Designing a nanobody against an HPr family phosphocarrier protein

The target is an HPr family phosphocarrier protein: MISKKVTIKNPTGLHLRPAGLFCKMALEYESKITFRYRESEGNAKSVLSVLGACIKSGDTIEIVCEGKDESKALDAMVELVESGIGE

The starting nanobody, numbered sequentially along its chain: EVQLVESGGGVVQPGGSLRLSCAASGFTDDYIVDSWVRQAPGKGPEWVSSIMWDEGETYYADSVKGRFTISRDNSKNTLYLQMNSLRPEDTALYYCAREYISGNEFSFKSSQGTLVTVSS

In silico complex, binder last:
């Protein structure tokens, strides 16, 4: 199990299209992928979970990956967020 | 056509248990994840739990972890939420949702909801 904190820098946060891209990336990996935000845990593979967290631009989340591809999963998720999630 | 029908809600005392069921029918597309979502009076929707399509992984919000258990019976195409150690703050309209990709876009269908009231 590995994790990393990342700051959301795209203008809309994890809403609408960025939430979908976030989930699609998570779905490419077999590892369990969760996020922690404001003392709560969510499912990175569920668009309802991501949207429900209401994560805004400038917020920091912790991405947690656990599984046999956890290192690749974490790297991919972090790179996606740091790239601005298509924004 | 596509339907999600939930049942099992009701009134229960604090510390009690309830089991919600959600039967799916009419779906022709592959799906990604089934989820339970709740909405307390005067509040927005809160994601509660998910189970992946292959039953390999389950996920829980911190507020319910250790008390709620999500499961799925594929032979009955039915999703369950076992709710134990219920608290007054669990009072909400509970509904299930199935998340899928249609036309290369995320989509979901949800049930109408079943009311769970936890009070003395």
């Amino acid at each position: 199990m590995i994790s990393k904190k990342v700051t959301i820098k795209n203008p809309t946060g994890l809403h609408l299209r960025p939430a979908g891209l976030f989930c699609k990336m998570a779905l490419e990996y077999e590892s369990k992928i969760t996020f922690r935000y404001r003392e709560s845990e969510g499912n990175a593979k569920s668009v309802l979970s991501v949207l429900g967290a209401c994560i805004k631009s400038g917020d920091t989340i912790e991405i947690v990956c656990e599984g046999k591809d956890e290192s690749k999963a974490l790297d991919a998720m972090v790179e996606l967020v740091e790239s601005g999630i298509g924004e | 056509e596509v339907q999600l029908v939930e049942s099992g809600g009701g009134v229960v005392q604090p510390g009690g248990s309830l089991r919600l069921s959600c039967a799916a029918s009419g779906f022709t597309d592959d799906y990604i994840v089934d989820s339970w979502v709740r909405q307390a009076p005067g509040k927005g929707p809160e994601w509660v739990s998910s189970i992946m399509w292959d039953e390999g992984e389950t996920y829980y919000a911190d507020s319910v972890k250790g008390r709620f258990t999500i499961s799925r019976d594929n032979s009955k195409n039915t999703l369950y939420l076992q709710m134990n150690s219920l608290r007054p703050e669990d009072t909400a309209l509970y509904y299930c949702a199935r998340e899928y990709i249609s036309g290369n876009e995320f989509s979901f269908k949800s049930s109408q909801g079943t009311l769970v009231t936890v009070s003395s």

Every structure and binding outcome here is predicted by computation, and none is measured.

The starting design is our first baseline. Its E99 hydrogen-bonds to target S46 and the V47 backbone, F108 rests on target L48, and S50 grazes target N43 and S46. What does S50N/E99I/F108M do? Predicted affinity is far lower, and the binder can no longer be placed reliably. Isoleucine cannot make glutamate's hydrogen bonds, a plausible cause, though any of the three swaps could contribute.

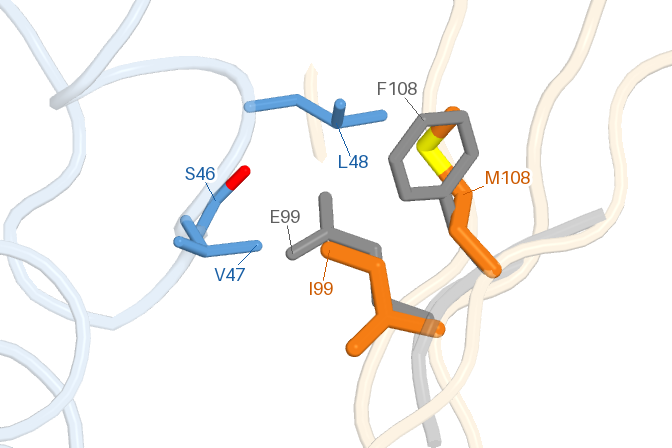
E99I and F108M are overlaid on the baseline pose by target S46, V47 and L48, with old side chains gray, new ones orange and the target blue. Dashes in these pictures mark polar contacts in a single prediction; only those that persist from model to model count as bonds in the text.

Binder F106 lies against a helical patch of target G20, C23, K24, L27 and V47. What if we enlarge both it and the lightly touching S50, with S50I/F106W? The design is far inferior by the score. No dependable complex emerges, perhaps because one or both positions lack room for the added bulk.

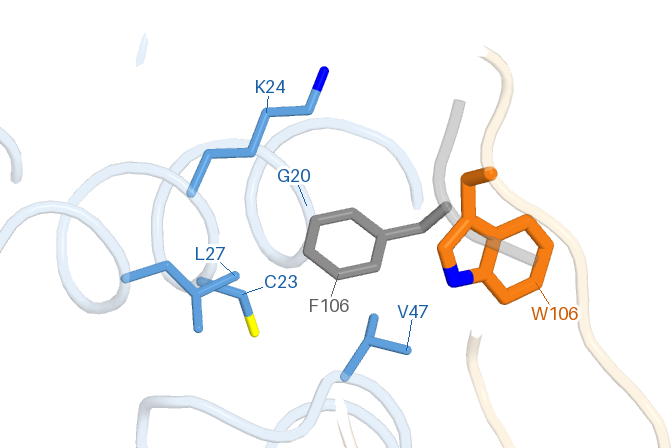
F106W is overlaid on the baseline pose by target G20, C23, K24, L27 and V47.

How about V33A/E57D/Y59F, where V33 touches target S46, E57 touches target K32, and Y59 covers target K32, T34 and N43? Predicted affinity is about the same, so the baseline stays. A33 loses steady contact and D57 only brushes K32, but F59 keeps all of tyrosine's partners. The ring may matter more than its hydroxyl on these target strands.

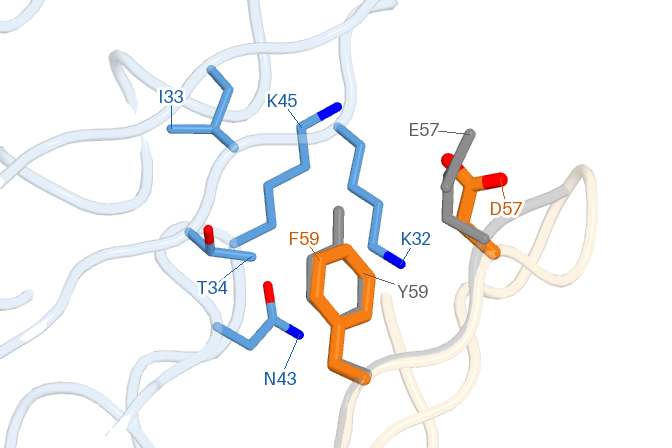
Y59F and E57D are shown with target K32, T34 and N43.

Binder I101 has no steady contact with the target. What comes of I101F alone? The swap is computed to be favorable and enters the baseline. F101 reaches target G20, C23 and K24, probably because a broad ring can cover helix surface that isoleucine misses. Binder F106 shifts from target G20 and C23 toward L48. Binder N104 loses its backbone hydrogen bond to target K24, while binder D62 gains one to the backbone of target E41.

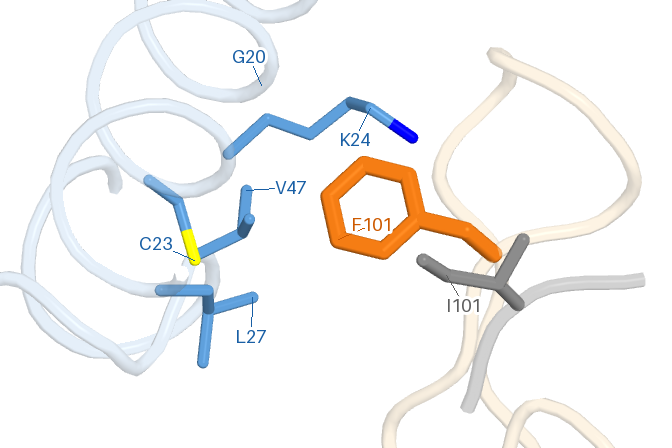
I101F is shown with target G20, C23 and K24.

With F101 on that helix, Y59 on the strands and N104 hydrogen-bonded to target K24, how does Y59P/F101Y/N104F fare? It is predicted to be severely damaging, and no binding arrangement can be trusted. Proline is a reasonable suspect, since it removes the ring and can distort a strand, but its effect is not isolated.

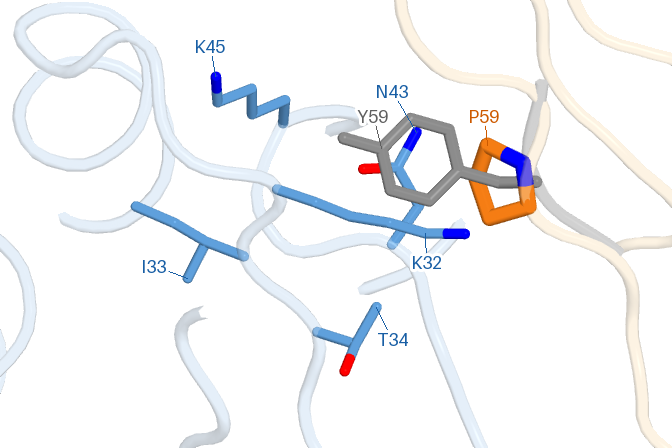
Y59P is overlaid on the baseline pose by target K32, T34 and N43.

Binder E57 still touches target K32, and F106 now sits on target V47 and L48. What happens when E57D/F106L shrinks both? The pair is predicted to be tolerated, with no real gain, and is not kept. D57 holds the K32 contact, while L106 settles on target G20, C23 and K24. Binder F101 loses target C23, and a few hydrogen bonds come and go, so gains and losses may cancel.

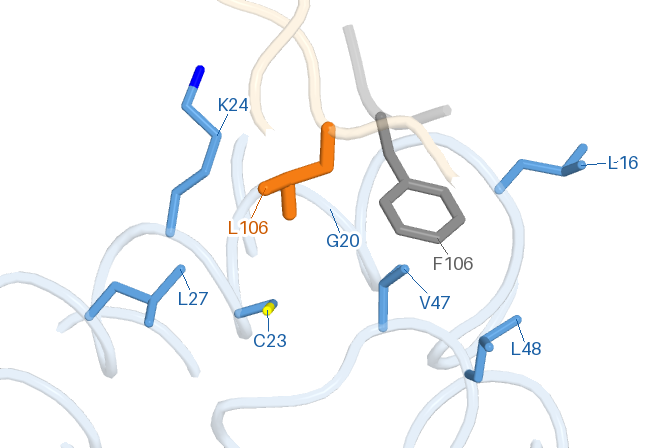
F106L is shown with target G20, C23, K24, V47 and L48.

Binder I32 leans on target L27. Suppose we shorten it along with E57, the neighbor of target K32: where does I32V/E57D land? Predicted affinity is higher, and this becomes the baseline. Both residues keep their partners, and binder S50 gains a hydrogen bond to target N43. Shorter side chains may let the surfaces settle together, though neither swap can claim the credit alone.

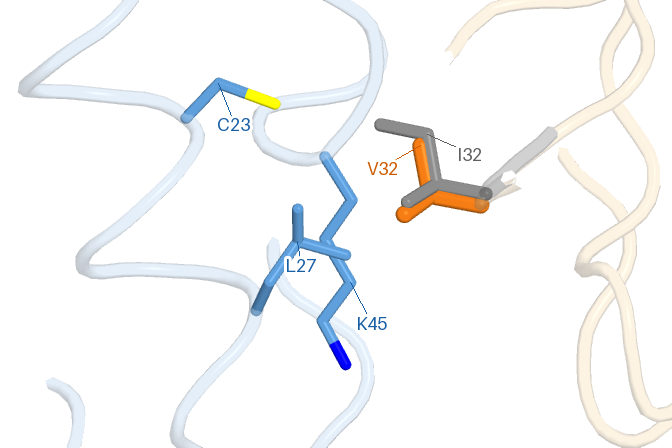
I32V is shown with target C23, L27 and K45.

Binder T58 hydrogen-bonds to target K32 through its own backbone. What should we expect from T58Q? The design is about level by the score, and threonine stays. Glutamine makes the same bond, as we might expect of a contact that does not use the side chain.

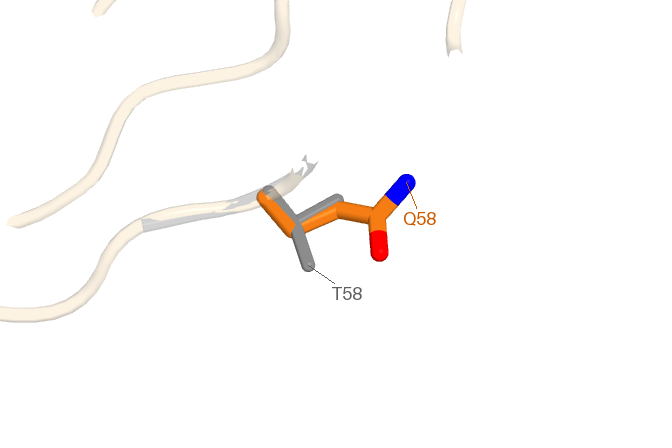
T58Q is shown, with no target residue near enough to draw.

Y59 now also bonds to the backbone of target I33, E99 bonds to target S46 and the V47 and L48 backbone, and F108 touches target L48. What follows from Y59L/E99V/F108M? It is computed to be highly unfavorable, and the binder's placement becomes uncertain. As in the first design, a hydrophobic residue replaces E99 alongside F108M. Lost hydrogen bonds could explain both results, but so could lost rings.

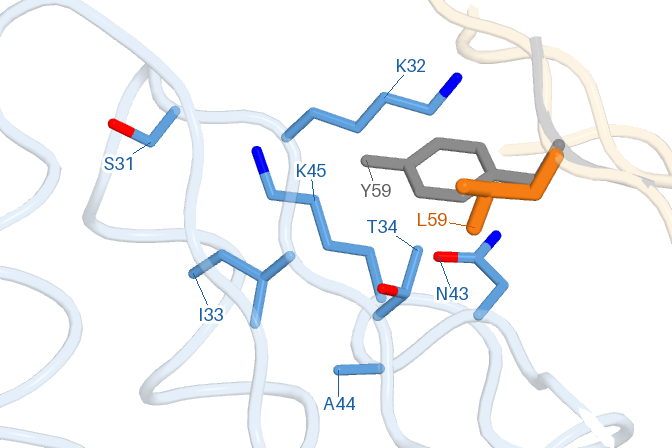
Y59L is overlaid on the baseline pose by target K32, I33, T34 and N43.

Binder V33 touches target S46, E55 has no steady partner, and N104 hydrogen-bonds to target K24. Which way does V33M/E55N/N104G go? It is superior by the score, and all three swaps are carried forward. M33 spans target K45 and S46, N55 skims target E30, and G104 makes no lasting contact. Binder F106 regains target G20, C23 and K24, while V32 leaves target L27 and F101 leaves target G20. Methionine's reach may help, as may a glycine that lets the loop resettle, but we cannot separate them.

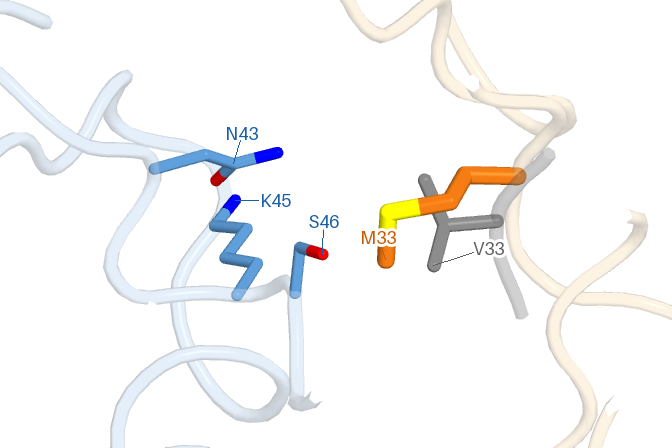
V33M is shown with target N43, K45 and S46.

Binder F101 now lies against target K24 and L27. What does adding a hydroxyl with F101Y do? Predicted affinity hardly moves, and phenylalanine remains. Tyrosine touches the same residues, suggesting that the shared ring does the work. It also hints that F101Y was not the main trouble in Y59P/F101Y/N104F, although the baseline has changed since.

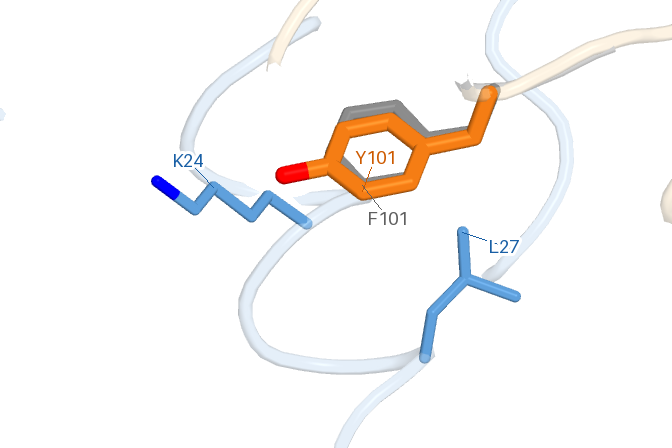
F101Y is shown with target K24 and L27.

What about Y59F/E99G/F101L, which alters the ring on target K32, T34 and N43, the glutamate at target S46, and the ring on target K24 and L27? Predicted affinity is much lower, with no convincing bound structure. Y59F appeared earlier in a tolerated design, so suspicion falls on the other two swaps, particularly a glycine that cannot replace glutamate's side-chain hydrogen bonds.

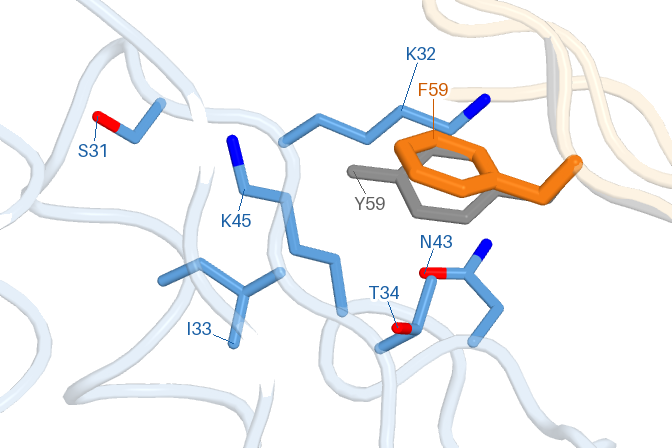
Y59F is overlaid on the baseline pose by target K32, I33, T34 and N43.

Binder M33 lies along target K45 and S46, and F101 along target K24 and L27. How do the larger aromatics of M33Y/F101W fare? They are computed to be strongly unfavorable. The complex is too uncertain for its contacts to explain why, though crowding at either site is possible.

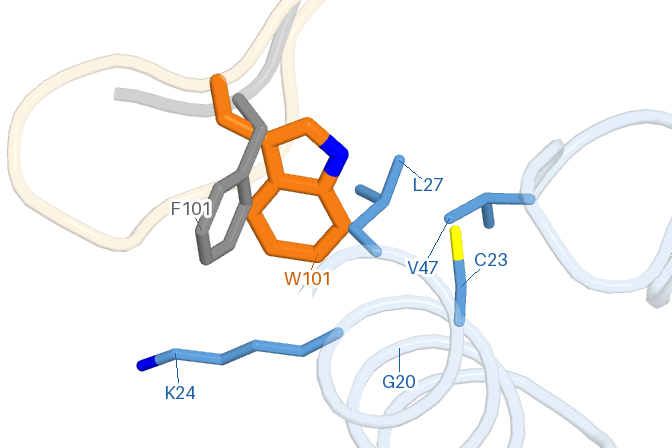
F101W is shown with target G20, C23, K24 and L27.

Y59 covers target K32, T34 and N43 and bonds to the I33 backbone. What does Y59I do on its own? This single swap is predicted to be very damaging. Isoleucine keeps K32 and T34 but loses N43 and the hydrogen bond. Elsewhere, despite some new contacts, binder K65 loses its salt bridge to target E41, M52 leaves target K45, and F101 leaves target L27. A flat ring seems to seat the whole binder in a way that a short, branched side chain cannot.

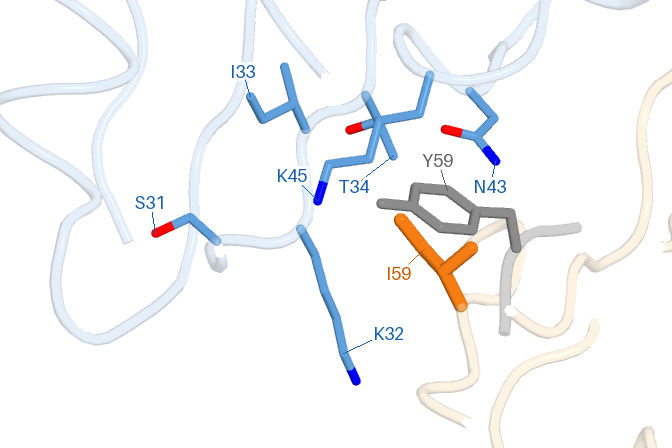
Y59I is shown with target K32, I33, T34 and N43.

And if small polar residues replace both that tyrosine and the methionine on target K45 and S46, as in M33T/Y59N? The result is greatly inferior by the score. N59 hydrogen-bonds to target N43 but gives up K32, I33 and T34, and T33 makes only glancing contacts. A polar bond apparently cannot repay the packing lost at the two sites.

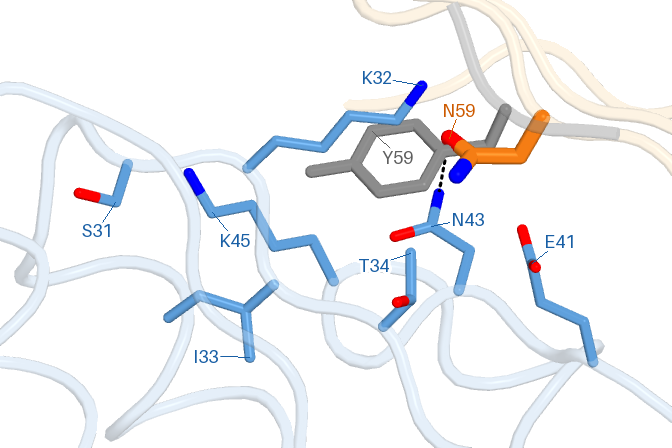
Y59N is shown with target K32, T34 and N43.

Binder D57 only brushes target E30 and K32, while F106 covers target G20, C23, K24, L27 and V47. What is the effect of D57N/F106L? Predicted affinity is lower. L106 no longer reaches G20 or V47, and N57 loses its slight touch on K32. Either reduced packing or the loss of a negative charge near that lysine could be responsible.

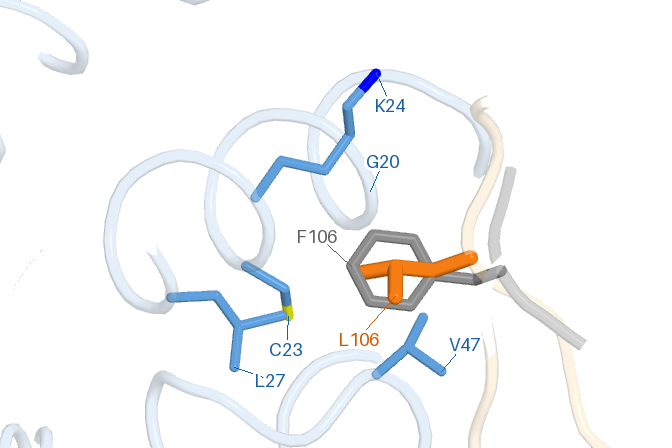
F106L is shown with target G20, C23, K24, L27 and V47.

Binder W53 has no steady target contact. What if we change it together with that same helix-covering F106, in W53Y/F106L? The design is predicted to be tolerated, about even with the baseline, which stays. Y53 finds no partner, and L106 touches only target C23 and L27. Leucine can evidently serve with less contact, which points toward D57N in the previous design without proving it.

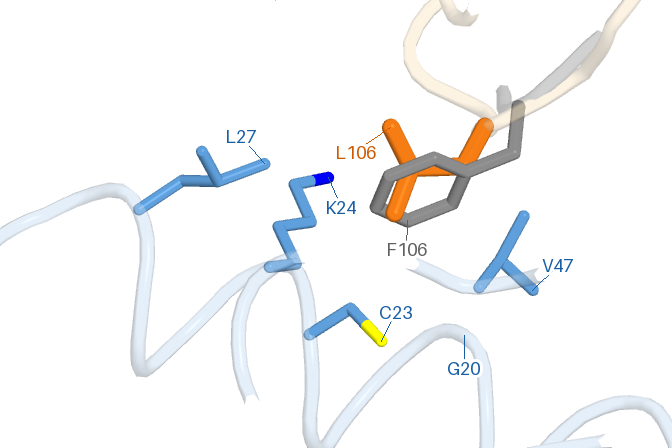
F106L is shown with target C23, L27 and their neighbors.

The best design overall carries I32V/V33M/E55N/E57D/I101F/N104G, has a confidently modelled interface, and is far superior to the start by the score: EVQLVESGGGVVQPGGSLRLSCAASGFTDDYVMDSWVRQAPGKGPEWVSSIMWDNGDTYYADSVKGRFTISRDNSKNTLYLQMNSLRPEDTALYYCAREYFSGGEFSFKSSQGTLVTVSS

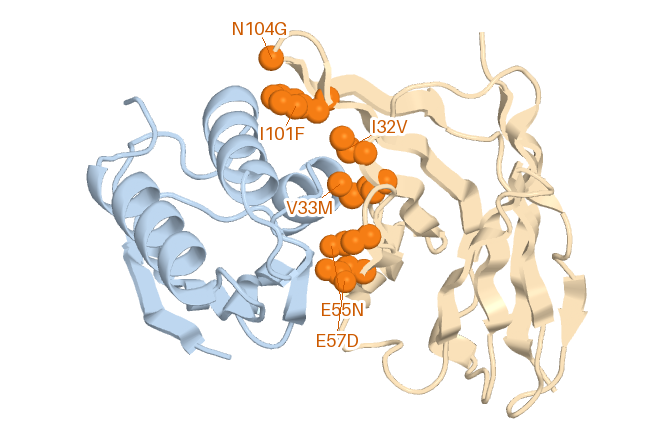
The whole final complex shows the target in pale blue, the binder in pale orange, and side chains that differ from the start as orange spheres.

So what does this target want from a binder? The predictions favor an aromatic ring at binder position 59, lying across target K32, T34 and N43. They favor another at 101, phenylalanine or tyrosine, against target K24 and L27, with a hydrophobic neighbor at 106, where phenylalanine is retained and leucine can be tolerated. They also favor keeping binder E99 to hydrogen-bond with target S46 and the V47 backbone, S50 beside target N43, and F108 on target L48, although none of these is changed alone.

Binder V32, M33, N55, D57 and G104 are predicted to be advantageous in their combinations, and the charge at 57 may be worth preserving. Binder W47 on target G42, N43 and S49, M52 on target K45, and the salt bridge from K65 to target E41 add to the interface but go untested. The predictions argue against removing the ring at 59 and, less certainly, against replacing E99, enlarging S50, or placing tyrosine at 33 or tryptophan at 101 or 106.